# Fitting a nanobody to the strands and loops of a Bacillales integrase

A protein surface that mixes greasy side chains with charges and polar groups poses an awkward problem. Covering the greasy parts releases water favorably, but any polar group buried along with them needs a new partner. The site here, mostly strands and loops on a site-specific integrase from Bacillales, offered that mixture to a 117-residue nanobody.

Target sequence: MRSYSVEKTIRKNGEHSVVLVDEGLNIVEEVALFLQYLEGKGMALNTTESYCRGLKEYFTWLSREGLRFYEVNKRSMISFIDFIKSEDVGKKEEKSARTINKYLATVASFYRYYEGVVLTTFPLSS

Starting nanobody: QVQLVESGGGLVQAGDSLRLSCAASGRTFSLIKMGWFRQAPGKERERVASISSGDGSTDYADSVKGRFTISRDNAKRTLYLQMNTLKPEDTAVYYCAALDLYYELYWGQGTQVTVSS

Predicted complex (target, then binder):
């Protein structure tokens, strides 16, 4: 199972940002693109950081399942929900319903972003 | 524009301790995360330990938990790896690595650690 971390960073213009980093010290680029999109829409740092933390949980689960984010189906999503509810991986305090719902909303927003990118990249014939 | 130089490697016996150092120079204020990696002959390079510049949080490979400790001295711009209870399986070239604000990843030259039984 791969380890991920949420790291605070500062852009060249001095604005604070966040990035998801894998255990090899590589940036998780699909997450970086999504967070940059949210920042470009004017989303506050606190909110983008919360999204990054939700995606940390999601990518940790993907790694546990041996899945890439584009290989996930509806049955797999049930497994993710069980993962965040149980906290069985760490034997830690169970997450609140509010946190679980925030993680689910984050993942939904992440996939909506990538649906939009696909449509933009492969426009309909005119 | 960051240079990393490892030192402290050597030949030791199983059960011994060894402390590795990584001196960082250049624009080290831009570093957001650092870590130690190792590569044994014929194997892929693997993470040993890492430490975040922000909150100082650490992470370890399961194979070294409880035996190795990563730490940093910001004043000396030096990263450390304290390796206790060394095993022959810990034999590898150990590399220091650092990630900066611009997502550039820097590597040191490596230092050999050999643990004989």
């Amino acid at each position: 199972m791969r380890s991920y971390s949420v790291e605070k960073t500062i852009r060249k213009n001095g604005e604070h940002s966040v990035v998801l980093v894998d255990e090899g010290l590589n940036i998780v680029e699909e997450v970086a693109l999504f967070l940059q999109y949210l920042e470009g829409k004017g989303m506050a740092l606190n909110t983008t950081e919360s999204y990054c933390r939700g995606l940390k949980e999601y990518f940790t689960w993907l790694s546990r399942e041996g899945l890439r984010f584009y290989e996930v189906n509806k049955r797999s999503m049930i497994s993710f929900i069980d993962f965040i509810k149980s906290e069985d991986v760490g034997k830690k305090e169970e997450k609140s319903a509010r946190t679980i719902n925030k993680y689910l909303a984050t993942v939904a927003s992440f996939y909506r972003y990538y649906e939009g990118v696909v449509l933009t990249t492969f426009p309909l014939s005119s | 524009q960051v240079q990393l130089v490892e030192s402290g490697g050597g030949l030791v016996q199983a059960g011994d301790s060894l402390r590795l150092s990584c001196a960082a120079s250049g624009r080290t204020f831009s570093l957001i995360k650092m870590g130690w990696f190792r590569q044994a002959p014929g194997k892929e390079r693997e993470r040993v330990a890492s430490i975040s510049s922000g909150d100082g949080s650490t992470d370890y490979a399961d194979s070294v938990k409880g035996r190795f400790t990563i730490s940093r001295d910001n004043a000396k711009r030096t990263l450390y790896l304290q390796m206790n209870t060394l095993k022959p399986e810990d034999t590898a070239v150990y590399y220091c690595a650092a990630l900066d604000l611009y997502y550039e990843l820097y590597w040191g030259q490596g230092t050999q650690v050999t643990v004989s039984s």

Nothing was measured: the structures were predicted, and every binding outcome was inferred from them. Numbering is sequential along each chain and follows no antibody scheme.

In the starting model, the nanobody's CDR3 lay against the target's hydrophobic V19, V21, L25 and I27. Binder K33 and R47 formed salt bridges with target E7 and E23, and framework F37 covered target G24 and L25. In each round, a script made substitutions in the baseline, meaning the best design so far.

## Round 1: S52L/Y103E

S52 in CDR2 hydrogen-bonded to target E7, while Y103 in CDR3 rested on target V19 and I27. Against the target, S52L/Y103E was predicted to perform far worse than the baseline. No reliable binding arrangement emerged. Leucine cannot replace the hydrogen bond, and glutamate would bring a charge to a greasy patch, so either could have been responsible.

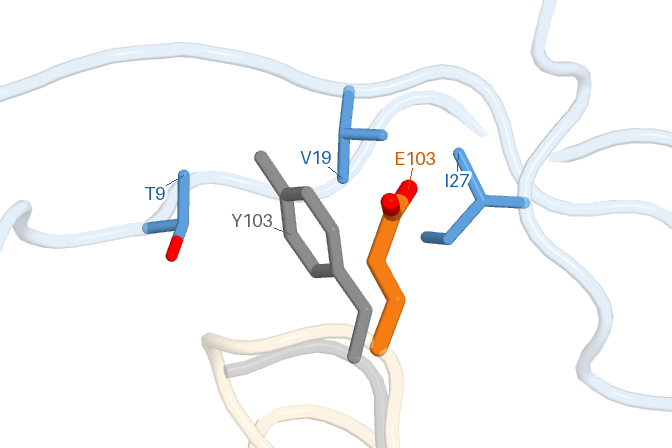
Y103E overlaid on the baseline pose near target T9, V19 and I27, with the old side chain gray, the new one orange and target residues blue. Here and below, any dashes link polar atoms that lie close in one sampled model; the text goes by what most predictions agree on, which may be fewer bonds.

## Round 2: D59M/Y102E

D59 in CDR2 hydrogen-bonded to target S3, and Y102 in CDR3 grazed target K12. Here D59M/Y102E sharply lowered predicted binding, and the complex could not be modelled with confidence. Glutamate near a lysine looks attractive on paper, but an exposed salt bridge may not have repaid the loss of an aromatic ring and a hydrogen bond.

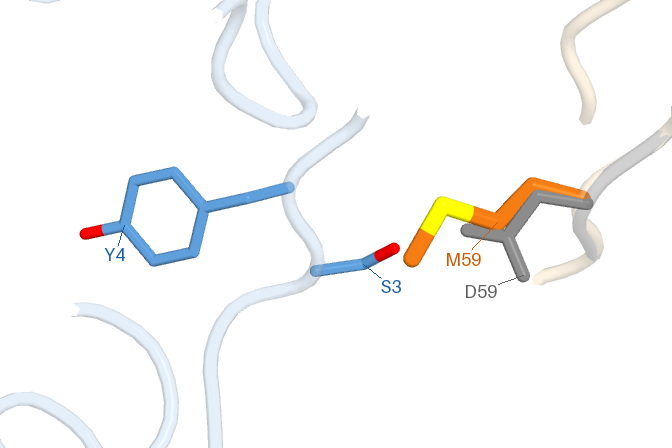
D59M overlaid on the baseline pose near target S3 and Y4.

## Round 3: G35E/L99I/Y102T

G35 in CDR1 sat at the edge of target L25, L99 in CDR3 pressed against target V21 and L25, and Y102 brushed target K12. The G35E/L99I/Y102T variant lost much of its predicted affinity and had no dependable placement. Putting a charge beside L25, where glycine had needed no room, was a plausible cause, though the other substitutions may have contributed.

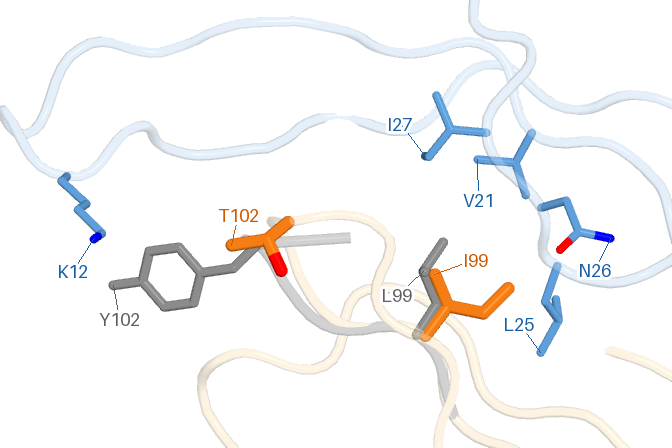
L99I and Y102T overlaid on the baseline pose near target K12, V21 and L25.

## Round 4: K33R/D59S/L99Y

K33 in CDR1 bridged to target E7, hydrogen-bonded to S5 and lay against L25. Binder D59 bonded to target S3, and binder L99 covered V21 and L25. With K33R/D59S/L99Y, the modelled hold on the target became much looser. The docking was uncertain. Arginine kept the charge, but both it and tyrosine added bulk around L25, possibly too much.

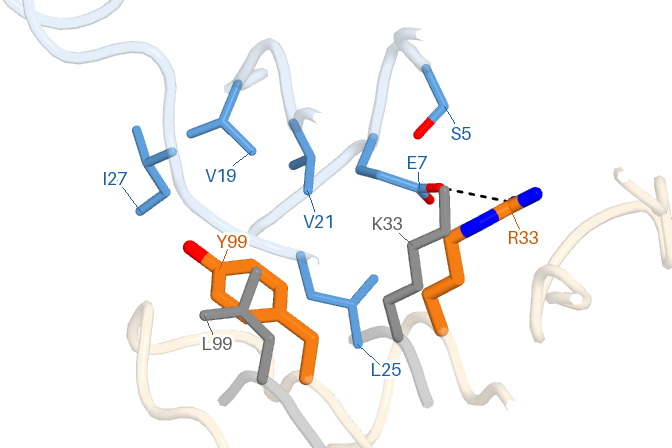
K33R and L99Y near target S5, E7, V21 and L25.

## Round 5: D59I/A98P

D59 supplied the hydrogen bond to target S3, and A98, at the base of CDR3, lightly touched target L25. D59I/A98P was predicted to perform far below the baseline, without a convincing bound structure. Isoleucine has no polar side chain, and proline removes a backbone NH, which could have distorted the strand leading into CDR3.

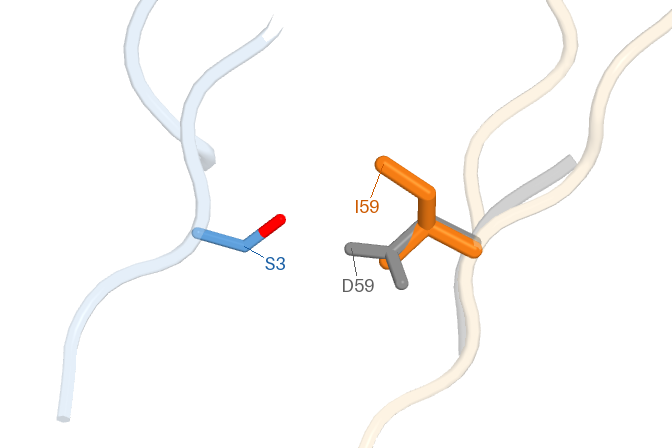
D59I overlaid on the baseline pose near target S3.

## Round 6: K33I/D59N

Both positions made polar contacts, K33 with target S5 and E7, and D59 with target S3. K33I/D59N greatly lowered computed binding and left the nanobody's position unresolved. Asparagine can still hydrogen-bond, whereas isoleucine offers nothing to a carboxylate, so the missing E7 salt bridge seemed the likelier problem.

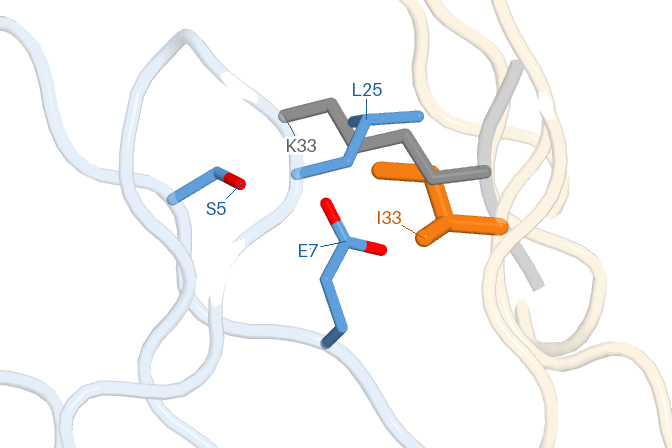
K33I near target S5, E7 and L25.

## Round 7: I32Y/L101D

I32 in CDR1 skimmed target E7, K8 and V19, while L101 in CDR3 leaned on target T9 and I10. The I32Y/L101D variant suffered a large loss of predicted affinity. With no trustworthy complex to inspect, the reason stayed open: tyrosine may have crowded the strand, or aspartate may have shed water without finding a partner.

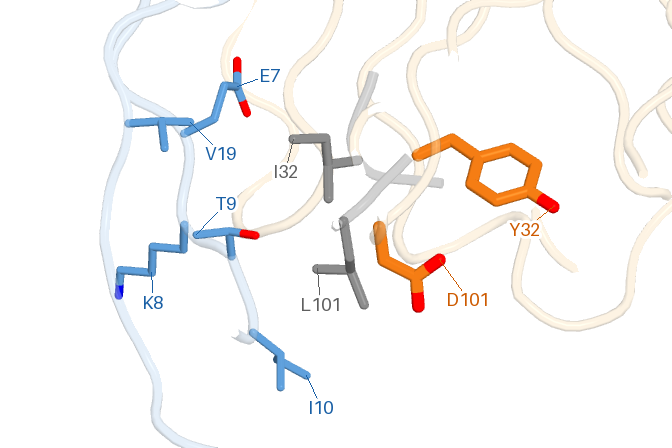
I32Y and L101D near target E7, K8, T9, I10 and V19.

## Round 8: G54S/L105T

G54 in CDR2 had no consistent contact, and L105 in CDR3 lay against target L25. With G54S/L105T, the predicted hold became tighter, and this design became the baseline.

T105 kept the contact with target L25 while adding hydrogen bonds to its backbone and to N26. Binder S54 just reached target K8, and binder L99 extended its packing to I27. Threonine probably suited this loop because it has both a methyl group and a hydroxyl, although its effect was not separated from that of S54.

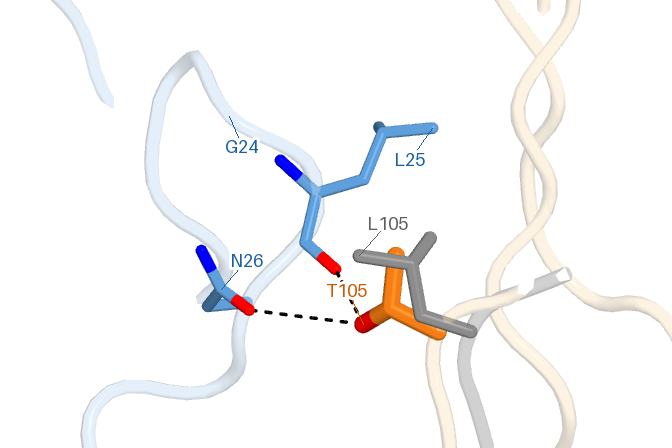
L105T near target G24, L25 and N26.

## Round 9: I32G/K33R

I32 made glancing contacts with target E7, K8, T9 and V19, and K33 engaged target S5, E7 and L25. Against the target, I32G/K33R was predicted to do far worse than the baseline.

R33 preserved the salt bridge and hydrogen bond, but G32 made no lasting contact. CDR3 gained contacts with target T9 and I10, including a backbone hydrogen bond, while binder L99 and T105 lost their packing against L25 and Y102 left K12. That suggested a shift away from the hydrophobic patch.

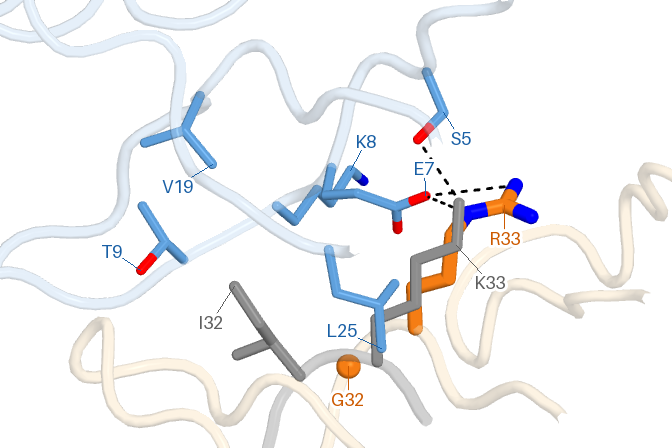
I32G and K33R near target S5, E7, T9, V19 and L25.

## Round 10: A97D/L101V/Y103W

A97 was marginally in contact with target L25, as was L101 with target T9 and I10. Binder Y103 covered V19 and I27. Here A97D/L101V/Y103W cut predicted binding heavily.

Locally it looked fine: V101 settled against target T9 and I10, W103 also reached A32, and binder R47 gained a hydrogen bond to the E23 backbone. However, binder K33 lost its packing against E7, and F37 against E23 and G24. A partly buried D97 or the larger ring may have disturbed the fit.

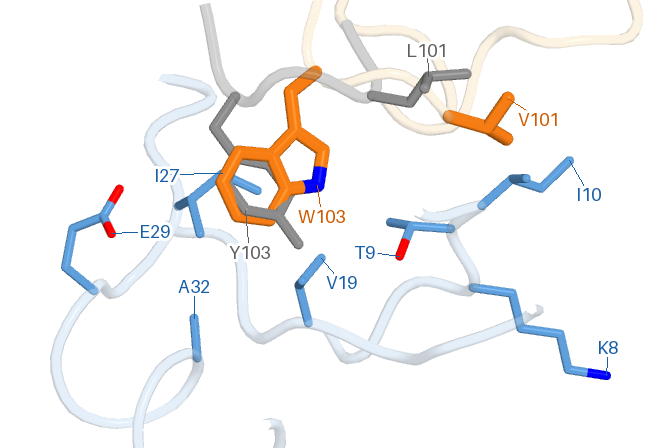
L101V and Y103W near target T9, I10, V19, I27 and A32.

## Round 11: K33N/G35F/L99Y

All three positions bordered target L25, with K33 also engaging S5 and E7, and L99 touching V21 and I27. The K33N/G35F/L99Y variant gave up a great deal of predicted affinity and could not be docked reliably. It removed the charge facing E7 and added two rings around L25, either of which might have been enough.

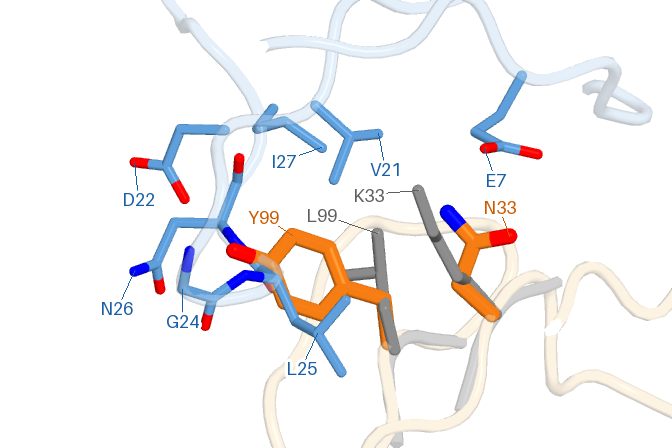
K33N and L99Y overlaid on the baseline pose near target E7, V21, L25 and I27.

## Round 12: I32L/L101N

I32 brushed target E7, K8, T9 and V19, and L101 only grazed target T9 and I10. With I32L/L101N, the modelled hold tightened, and both substitutions were carried forward.

L32 rested against target T9, while N101 hydrogen-bonded to T9 and to the I10 backbone. A neutral amide can satisfy a strand's exposed polar groups without the cost of burying a charge. That might explain the contrast with aspartate in round 7, though position 32 changed both times.

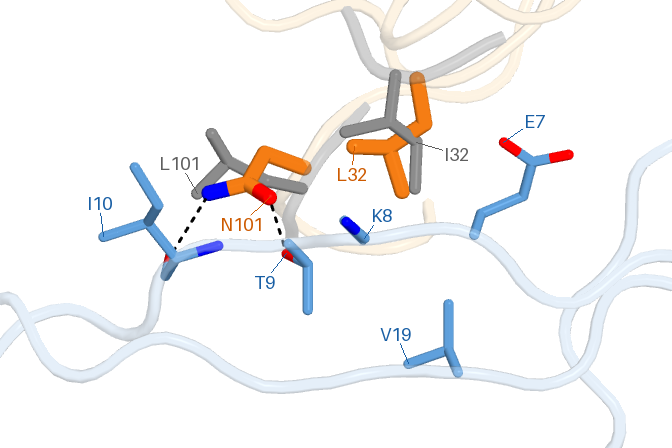
I32L and L101N near target T9, I10 and V19.

## Round 13: L32N/D59S/Y102V

L32 lay on target T9, D59 bonded to target S3, and Y102 skimmed target K12. L32N/D59S/Y102V was predicted to perform much worse than the baseline, with no credible bound arrangement. Losing the hydrophobic side chain at 32 may have mattered, but the three effects could not be separated.

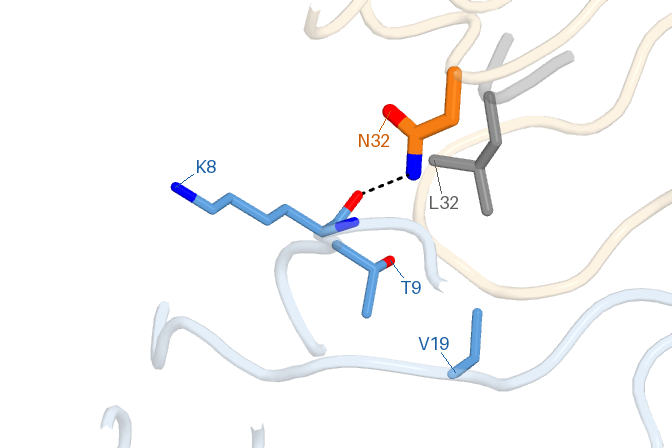
L32N near target K8, T9 and V19.

## Round 14: G35I/L99H

G35 bordered target L25, and L99 nestled among target V21, L25 and I27. Here G35I/L99H lowered expected binding steeply, and the model found no secure placement. Histidine is a polar replacement in an aliphatic cluster, and isoleucine probably demanded space that glycine had left free.

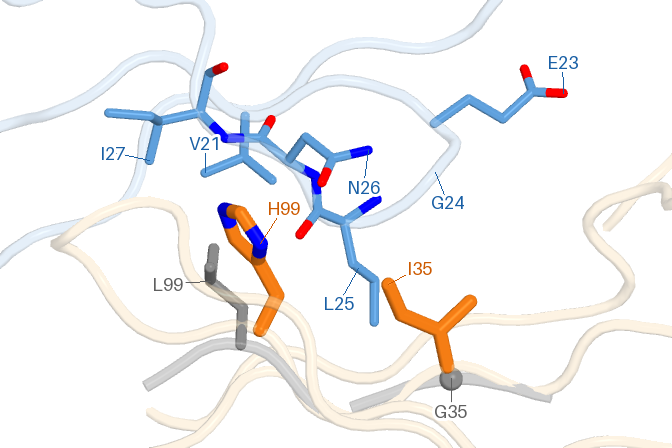
G35I and L99H overlaid on the baseline pose near target V21, L25 and I27.

## Round 15: A97Y/Y102W/Y103L

A97 and Y102 lightly touched target L25 and K12 respectively, while Y103 lay across target V19 and I27. The A97Y/Y102W/Y103L variant lost predicted affinity by a wide margin, and its docking was doubtful. Tyrosine may have overfilled the base of CDR3, or leucine may have covered the patch less well than a flat ring.

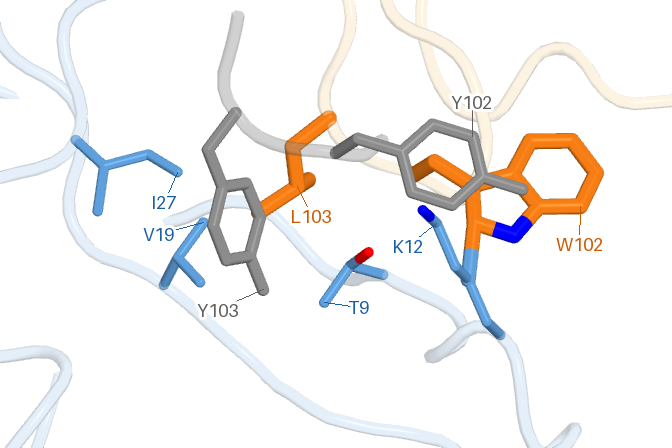
Y102W and Y103L near target T9, K12, V19 and I27.

## Round 16: N101L/T105L

N101 hydrogen-bonded to target T9 and the I10 backbone, and T105 to target N26 and the L25 backbone. With both returned to leucine, the predicted hold became far looser.

L101 still touched target T9 and L105 still touched L25, but those hydrogen bonds were gone. Since positions 32 and 54 were unchanged, this supported the value of the polar pair, without showing which member mattered more.

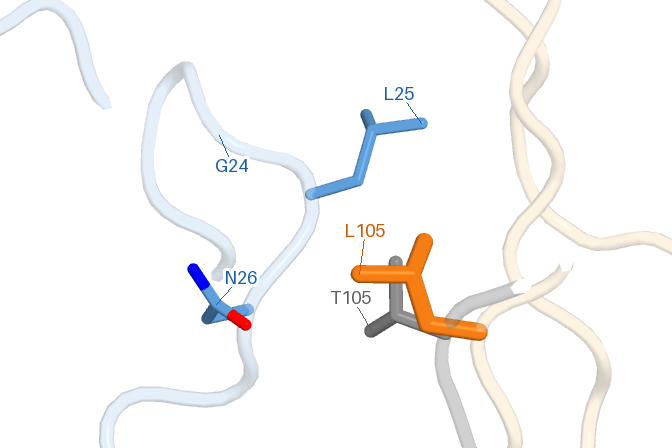
T105L near target G24, L25 and N26.

## Round 17: S30I/L31I/L32I

In CDR1, S30 and L31 had no regular contact with the target, and L32 rested on target T9. S30I/L31I/L32I was predicted to perform better than the baseline, and replaced it.

I30 reached target I10, and I32 now sat against E7, T9 and V19, while I31 stayed out of contact. Isoleucine had only skimmed that surface in earlier baselines, so its new neighbors, including N101, may have helped seat it. Added hydrophobic coverage was a plausible source of the gain.

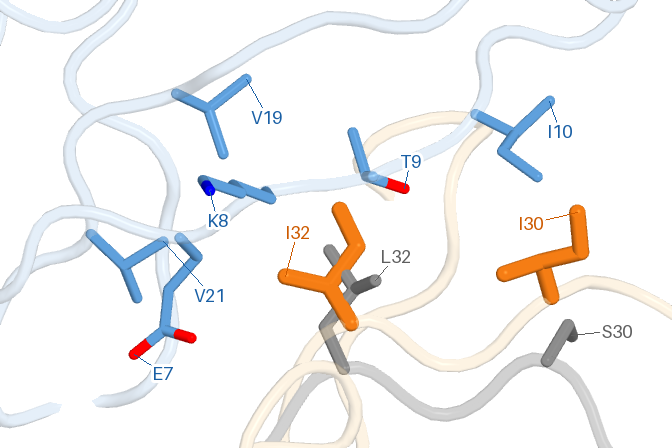
S30I and L32I near target E7, T9, I10 and V19.

## Round 18: K33R/Y103R

K33 engaged target S5, E7 and L25, and Y103 covered target V19 and I27. Here K33R/Y103R substantially lowered predicted binding.

R33 kept the salt bridge but lost the hydrogen bond to target S5, and R103 touched I27 without covering V19. Binder I32 also lost target T9, and T105 lost its bond to N26. Arginine probably fitted the hydrophobic patch poorly, although K33R could have shared the blame.

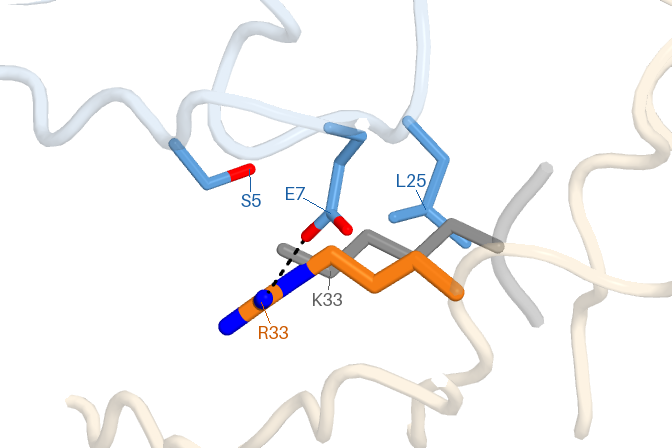
K33R near target S5, E7 and L25.

## What the predictions favor on this target

The best design came from round 17. It differed from the start by S30I/L31I/G54S/L101N/L105T, had a confidently modelled interface and was predicted to bind far better.

Final nanobody: QVQLVESGGGLVQAGDSLRLSCAASGRTFIIIKMGWFRQAPGKERERVASISSSDGSTDYADSVKGRFTISRDNAKRTLYLQMNTLKPEDTAVYYCAALDNYYETYWGQGTQVTVSS

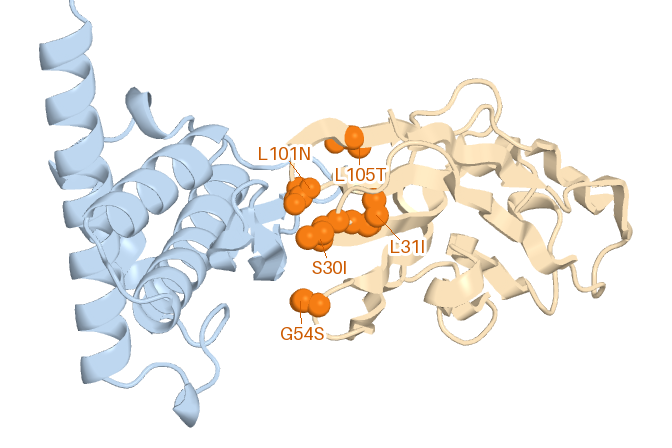
The whole final complex, with the target pale blue, the binder pale orange and side chains that differ from the start as orange spheres.

The predictions favored a hydrophobic center, with binder L99 against target V21, L25 and I27, Y103 over V19 and I27, and F37 over G24 and L25. Isoleucines at binder positions 30 and 32 extended that coverage to target I10 and T9.

Around it, they favored matched polar groups. Binder K33 and S52 served target E7, and R47 paired with E23. Small, neutral hydrogen-bonding side chains suited the exposed backbone, with binder N101 at target I10 and T105 at L25 and N26. Binder S54 and Y102 lay against target K8 and K12.

The models argued against bulk or charge at binder positions 35 and 97, charge at 103, and replacing K33 or L99. Variants that changed D59 also fared badly, although its bond to target S3 was not among the final contacts. Because substitutions always came in groups, these are cautions about combinations more than verdicts on single residues.